# Mutating a nanobody against a MarR-type protein

The target is an HTH marR-type domain-containing protein, possibly represented here by a single domain. The site lay on its helices and mixed hydrophobic side chains with polar and charged ones, including several glutamates.

Target sequence: MTEDELFARRPLGMRMAMVVRQWRAIIDSAITDTGLTQSSWTVLMQLHQLGDNVSVSELAEVQGIELPPLMRTLSLLEKQGYLVRSTSPYDKRIRLLTLTAEGRAILEKLSCVIETYQERVTQTIPEADLATFSATLNQIACRLRNIREEDNKI

Starting nanobody sequence: DVQLVESGGGLVQPGGSLRLSCAYSGSVPSIYAMDWYRQAPGKERELVAGIALKLKYYADSTNYADSVKGRFTISRDSAKNTVYLQMNSLKPEDTAVYYCNAQRGLFEYGLNYWGQGTQVTVSS

Co-folded model of the target and the binder:
Amino acid sequence: MTEDELFARRPLGMRMAMVVRQWRAIIDSAITDTGLTQSSWTVLMQLHQLGDNVSVSELAEVQGIELPPLMRTLSLLEKQGYLVRSTSPYDKRIRLLTLTAEGRAILEKLSCVIETYQERVTQTIPEADLATFSATLNQIACRLRNIREEDNKI
Amino acid sequence: DVQLVESGGGLVQPGGSLRLSCAYSGSVPSIYAMDWYRQAPGKERELVAGIALKLKYYADSTNYADSVKGRFTISRDSAKNTVYLQMNSLKPEDTAVYYCNAQRGLFEYGLNYWGQGTQVTVSS
Repeated sequence: MTEDELFARRPLGMRMAMVVRQWRAIIDSAITDTGLTQSSWTVLMQLHQLGDNVSVSELAEVQGIELPPLMRTLSLLEKQGYLVRSTSPYDKRIRLLTLTAEGRAILEKLSCVIETYQERVTQTIPEADLATFSATLNQIACRLRNIREEDNKI
Repeated sequence: DVQLVESGGGLVQPGGSLRLSCAYSGSVPSIYAMDWYRQAPGKERELVAGIALKLKYYADSTNYADSVKGRFTISRDSAKNTVYLQMNSLKPEDTAVYYCNAQRGLFEYGLNYWGQGTQVTVSS
């Protein structure tokens, strides 16, 4: 039995999780030469979203993660020159974070890699099939959101 | 990086029209949606109109806030890298700063880019 035949037998939820993991693994392999991990570019994306002079506490709260792993990631990104830490002029205990020009540039490079792989993943699939898949994904997402809202009423 | 420049705001009488423009530049290929938001004094920023940009596997689509349906039209000119908001039958309650927003996809995350805004004032 081929790998494709074994994959097709699996339940829908399992196949969706496997596809996402495989796609992430390809992206991680393609960016290995940057030295960045998913935790690193997640921090870069969050800093881009939040803007300049974000406190470490704000970033930890938004990401919903504990300080020790975040501090390790921030130290690596600072050493690589992708962000700077500064001291708040109002409270020297508060550290503020700002993306550097190099941090913005590496985020652009990551964006290009991701776009390239989306094209490569879909290039042999008929547009009609992708449109149907997209519509079905929207329906699944809508149903999941509704279930979450129903369960939160209890 | 993506840069957004809004223009076309101004003062107009009730019932009048304006066309807002948002020129975008920089890393354009990964932009999957562009939206117009507005913020009136003392209110939260609200979505006015959005356009999902044409991707290989689905067509562009538009959406509108209920308060502007039938009066506002979002469109794009991909040759000029510009999104437009045609605003007709303007009302005093449309008075706000209008912001352009662009969204880029980075696998499971999106990046948001904002313009500086353009003032629209509807008053007699």

Residues are numbered sequentially along each chain, without an antibody numbering scheme. All structures and outcomes below were computed, and none was tested experimentally. Each design added mutations to the reference, meaning the best design so far, initially the starting nanobody.

## F107->Y and L111->D

In the nanobody's CDR3, F107 packed against target V20, W23, R24 and I27, while L111 rested on target M45 and H48. The variant carrying F107->Y and L111->D behaved as a compromised binder in the prediction.

No reliable pose emerged. Both mutations brought polarity to largely nonpolar contacts, and the cost of burying a hydroxyl or a carboxylate could explain the result.

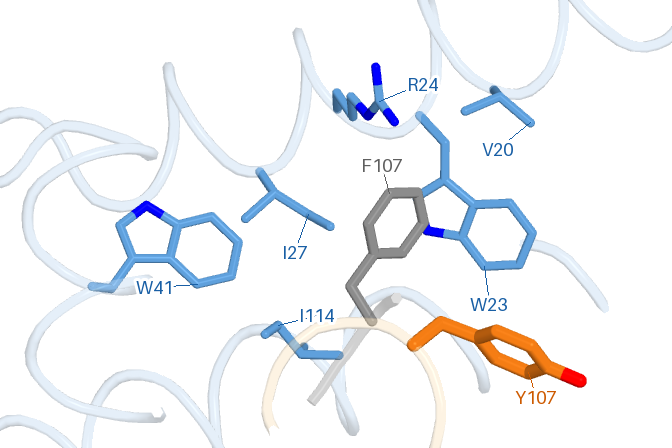
F107->Y laid onto the reference pose near target V20, W23, R24 and I27, with the old side chain gray, the new one orange and target residues blue. In every panel, a dashed line is a polar contact in that particular model; the text follows the consensus of the predictions, so the two can differ.

## S30->T and Y109->F

S30 in CDR1 hydrogen-bonded to target E115 through side chain and backbone, and Y109 in CDR3 lay against target T42 and M45. With S30->T and Y109->F applied, contact with the target was expected to weaken.

The model could not place this variant with confidence. Threonine's extra methyl may have disturbed the fit against E115, but the paired mutations left the cause open.

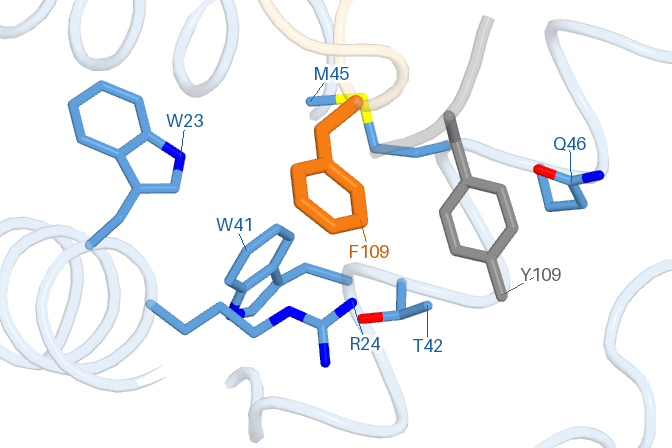
Y109->F near target W41, T42, M45 and Q46.

## S27->K and Y109->S

S27 in CDR1 formed a hydrogen bond with target E108, and Y109 again lay on target T42 and M45. Predicted binding strength for the S27->K, Y109->S variant seemed lower than for the reference.

Its pose was uncertain. Lysine could in principle pair with the glutamate, but serine probably offered too little surface to replace an aromatic ring.

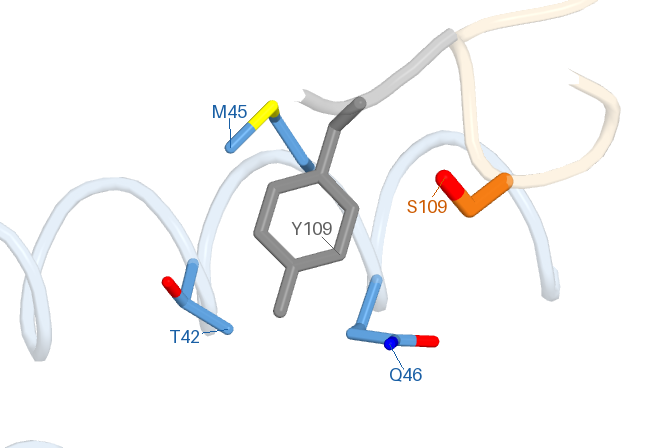
Y109->S laid onto the reference pose beside target T42, M45 and Q46.

## Y109->F and G110->S

These mutations altered neighbors in CDR3: Y109, on target T42 and M45, and G110, whose backbone hydrogen-bonded to target Q49. It seemed from the model that the Y109->F, G110->S variant bound far more strongly, and it became the reference.

F109 kept the M45 contact, while S110 only grazed Q49. The backbones of binder G105 and F107 gained hydrogen bonds to target Q118, binder L106 exchanged target M45 for E115, and binder S27 lost its bond to target E108. Shedding a hydroxyl and restricting a flexible glycine may have reseated the loop. Since Y109->F had fared worse alongside S30->T, its value could not be judged apart from its partner.

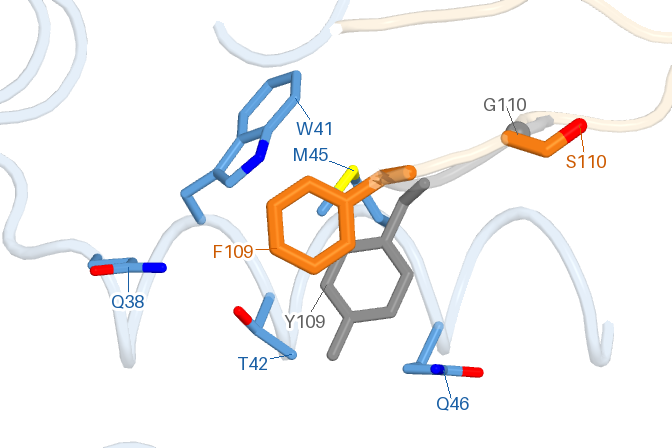
Y109->F and G110->S with target W41, T42, M45 and Q46.

## S30->E and Y57->I

Binder S30 hydrogen-bonded to and packed against target E115, while Y57 in CDR2 brushed target E127 and A131. Following S30->E and Y57->I, the target was predicted to be bound less well than by the reference.

I57 packed against E127. E30 stayed against E115 but bonded only through its backbone. Replacing a hydrogen-bond donor with a negative charge beside a glutamate was a plausible source of the loss.

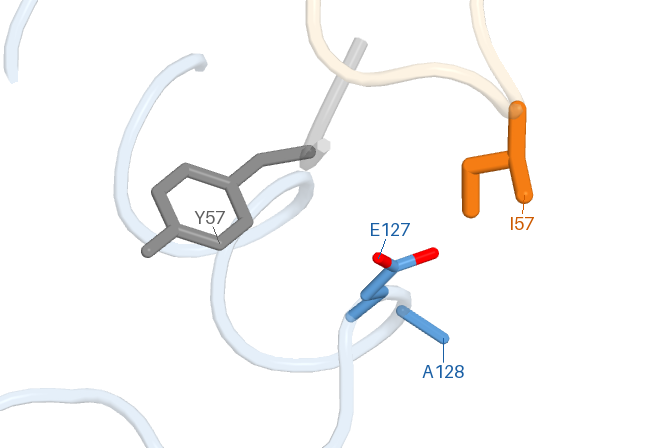
Y57->I near target E127 and A128, with the earlier binder laid onto the new pose.

## S27->W and R104->K

Binder S27 now made only slight contact with target E115, whereas R104 in CDR3 formed salt bridges with target E108 and E115. The S27->W, R104->K variant behaved as a poorer binder in the model.

W27 packed on target C112 and E115 and hydrogen-bonded to the latter, and binder L106 regained target M45. K104, however, barely reached either glutamate. Charge alone was apparently insufficient: arginine's broad guanidinium group can span two partners more readily than lysine's amine.

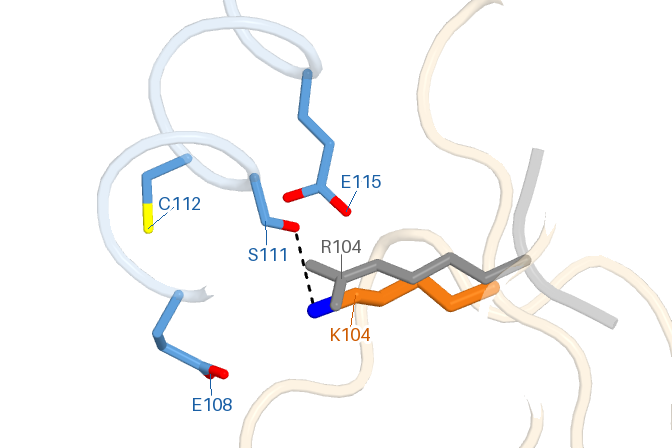
R104->K with target E108, S111, C112 and E115.

## Y32->L and L106->G

Y32 in CDR1 had no lasting target contact, while L106 in CDR3 packed against target W41, S111, I114 and E115. With Y32->L and L106->G applied, binding was expected to strengthen, and both mutations entered the reference.

L32 and G106 touched the target only lightly, both near Q118. In CDR2, K56 gained packing on target L130, and Y57 packed on Q118 and hydrogen-bonded to E119. Some contacts disappeared, including the bond from binder G105 to Q118. Smaller side chains may have let CDR2 settle closer, though neither mutation was tested alone.

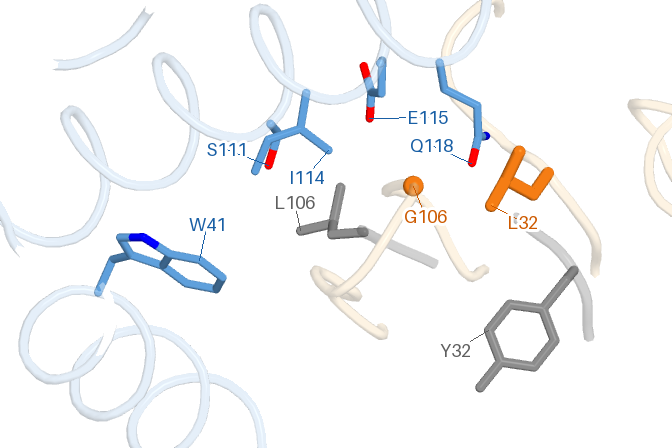
L106->G and Y32->L with target W41, I114, E115 and Q118.

## S30->I and L111->H

Binder S30 still hydrogen-bonded to target E115, and binder L111 sat against target M45, H48 and L107. Computed binding strength for the S30->I, L111->H variant seemed far lower than for the reference.

No dependable pose was found. Isoleucine had no hydroxyl to offer E115, and histidine put a polar ring into a mostly hydrophobic contact, so either could have been responsible.

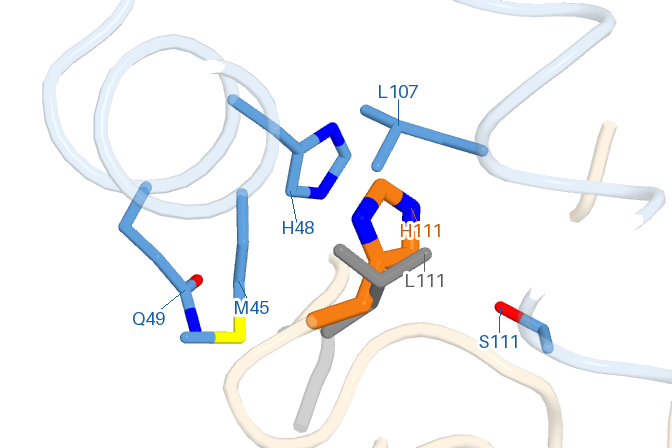
L111->H laid onto the reference pose near target M45, H48 and L107.

## Y57->N and L111->S

Binder Y57 by now packed on target Q118 and T122, hydrogen-bonded to E119 and T122, and reached S134 through its backbone. Binder L111 remained on target M45, H48 and L107. The Y57->N, L111->S variant seemed to bind much less strongly in the prediction.

The model settled on no clear arrangement. Two small polar residues had replaced larger packing groups, probably loosening CDR2 and CDR3 together.

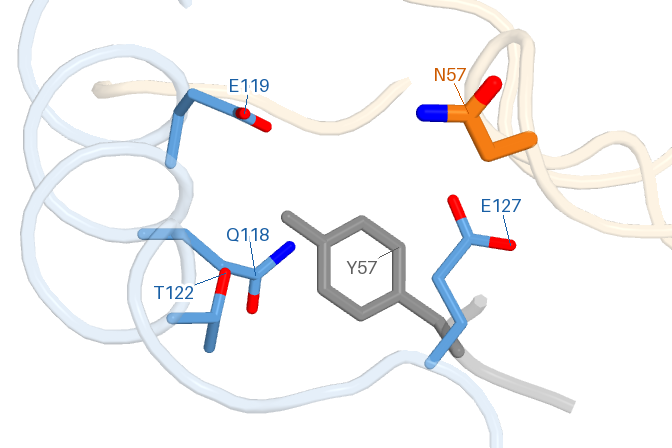
Y57->N laid onto the reference pose near target Q118, E119 and T122.

## A33->L and N112->I

A33 in CDR1 made no persistent target contact, and N112 in CDR3 formed backbone hydrogen bonds with target H48 and Q49. Following A33->L and N112->I, the target was predicted to be bound better, and both mutations were carried forward.

L33 stayed clear of the target, and I112 kept only the H48 bond. Binder E108 gained a hydrogen bond to target Q38, while binder A59 lost its bond to target S134 and binder L111 left target M45. These contacts did not explain the gain, which may have reflected better support for the loops.

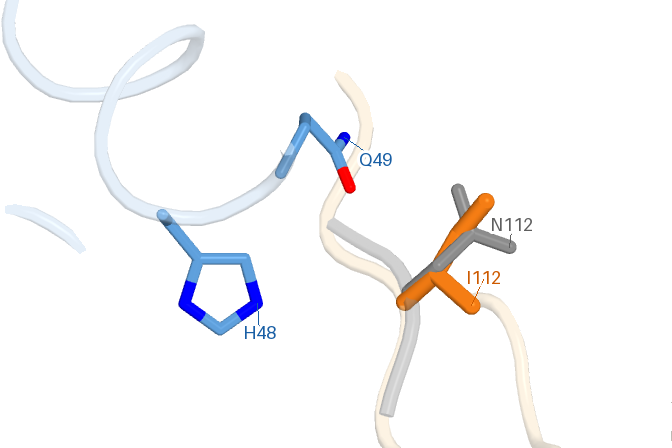
N112->I beside target H48 and Q49.

## E108->G and I112->L

The nanobody's E108, in CDR3, formed a salt bridge with target R24 and a hydrogen bond with Q38, while its I112 held target H48 through the backbone. The E108->G, I112->L variant behaved as a severely compromised binder in the model.

G108 made no stable contact. L112 added packing and a backbone bond to target Q49, and binder K56 gained a bond to target T122, but binder Y57 and R104 both lost hydrogen bonds. Removing the salt bridge likely outweighed the additions.

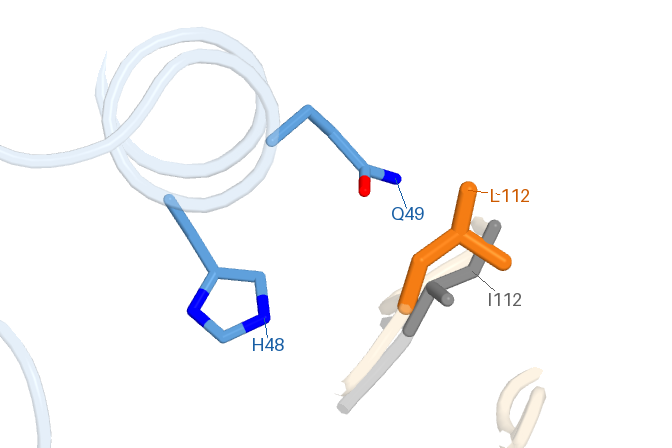
I112->L beside target H48 and Q49.

## E108->F and I112->N

The same binder positions changed again: E108, paired with target R24 and Q38, and I112, bonded to target H48. With E108->F and I112->N applied, binding was expected to weaken sharply.

F108 packed on target V20, W23, R24 and I27, while binder F107 lost R24, suggesting that the rings competed for one patch. N112 recovered the bond to target Q49, but binder R104 and G105 each lost a hydrogen bond. Extra packing apparently could not replace the charge pair, though the return to asparagine may also have contributed.

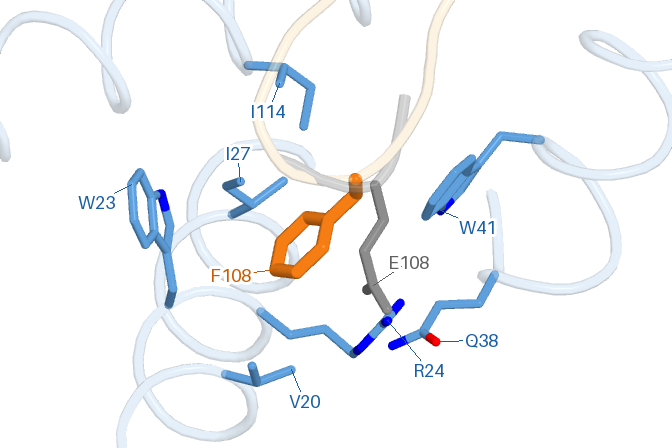
E108->F with target V20, W23, R24, I27 and Q38.

## F107->D and Y113->R

Binder F107 packed on target V20, W23 and R24, with a backbone bond to Q118. Y113 in CDR3 lay on target H48 and hydrogen-bonded to target E108. Predicted binding strength for the F107->D, Y113->R variant seemed far below that of the reference.

No trustworthy pose resulted. Although each new charge had a possible partner nearby, losing both aromatic rings probably cost more than any pairing could repay.

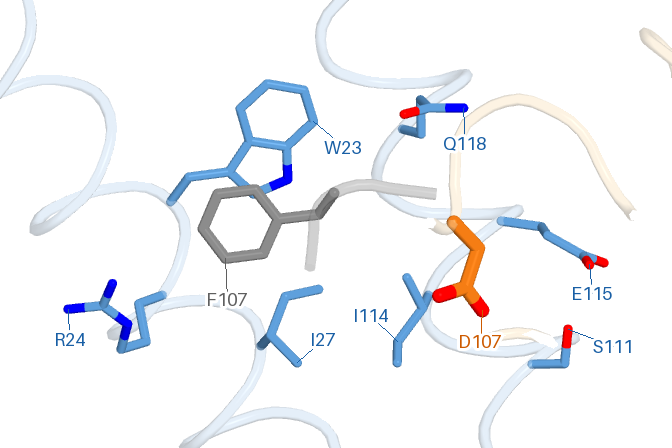
F107->D laid onto the reference pose near target W23, R24 and Q118.

## Y58->N and R104->T

Y58 in CDR2 skimmed target A131 and S134, while binder R104 bridged target E108 and E115 and hydrogen-bonded to S111. It seemed from the model that the Y58->N, R104->T variant bound far less strongly.

N58 remained peripheral, and binder K56 gained a bond to target T122. Short, neutral T104 only brushed target S111 and E115. As with lysine, both salt bridges vanished, making them the likelier cause.

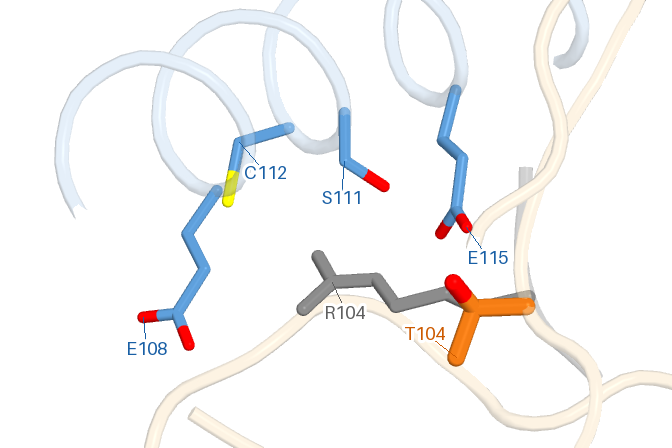
R104->T with target E108, S111 and E115.

## Y58->R and I112->K

Binder Y58 lightly touched target A131 and S134, and binder I112 made its backbone bond to target H48. Following Y58->R and I112->K, the target was predicted to be bound far worse than by the reference.

R58 stayed marginal, while K112 kept the H48 bond and added packing and a backbone bond to target Q49. The contacts did not account for the drop, although neither new charge found a salt bridge.

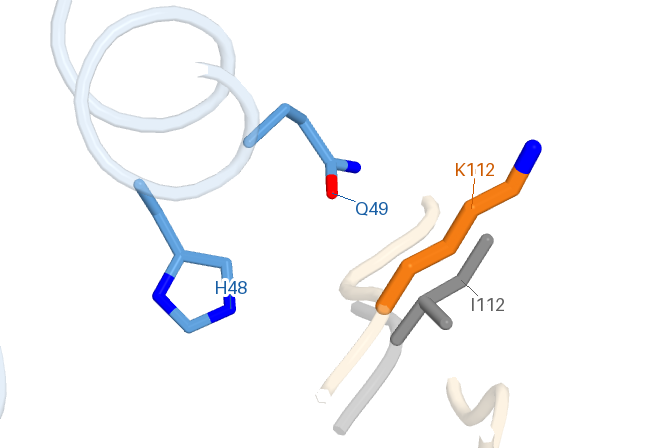
I112->K beside target H48 and Q49.

## What the predictions favor

The best design carried Y32->L, A33->L, L106->G, Y109->F, G110->S and N112->I. It had a confidently modelled interface and was predicted to bind far better than the starting nanobody.

Final nanobody sequence: DVQLVESGGGLVQPGGSLRLSCAYSGSVPSILLMDWYRQAPGKERELVAGIALKLKYYADSTNYADSVKGRFTISRDSAKNTVYLQMNSLKPEDTAVYYCNAQRGGFEFSLIYWGQGTQVTVSS

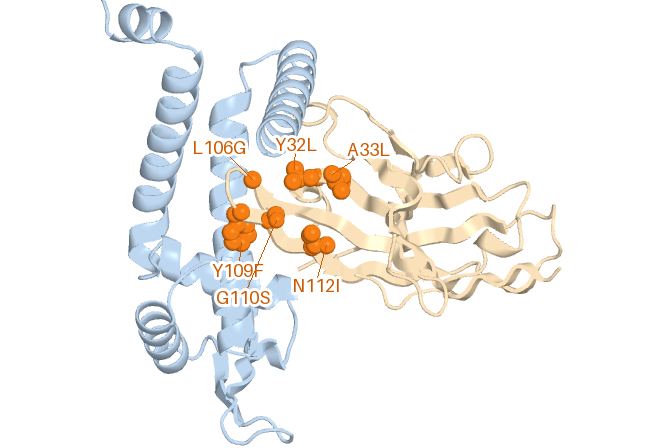
The final complex, with the target pale blue, the nanobody pale orange and side chains differing from the start as orange spheres.

Because mutations came in pairs, preferences at single positions remained inferences. The predictions favored a CDR3 with hydrophobic anchors: F107 on target V20, W23 and R24; F109 among target W41, M45, L107, L110, S111 and I114; L111 on target H48 and L107; and Y113 on target H48. They also favored matched charges, with binder R104 spanning target E108 and E115, binder E108 facing target R24, and binder K56 paired with target E119.

Hydrogen bonds completed the interface, from binder S30 to target E115, binder S110 to target Q49, and binder Y57 to target E119 and T122. Glycine at binder position 106, leucines at 32 and 33, and isoleucine at 112 accompanied gains despite little direct side-chain contact.

The predictions disfavored designs with more polar residues at binder positions 107 and 111, larger residues at 30, smaller ones at 57, or replacements for binder R104 and E108. New contacts elsewhere did not rescue any design that gave up those salt bridges.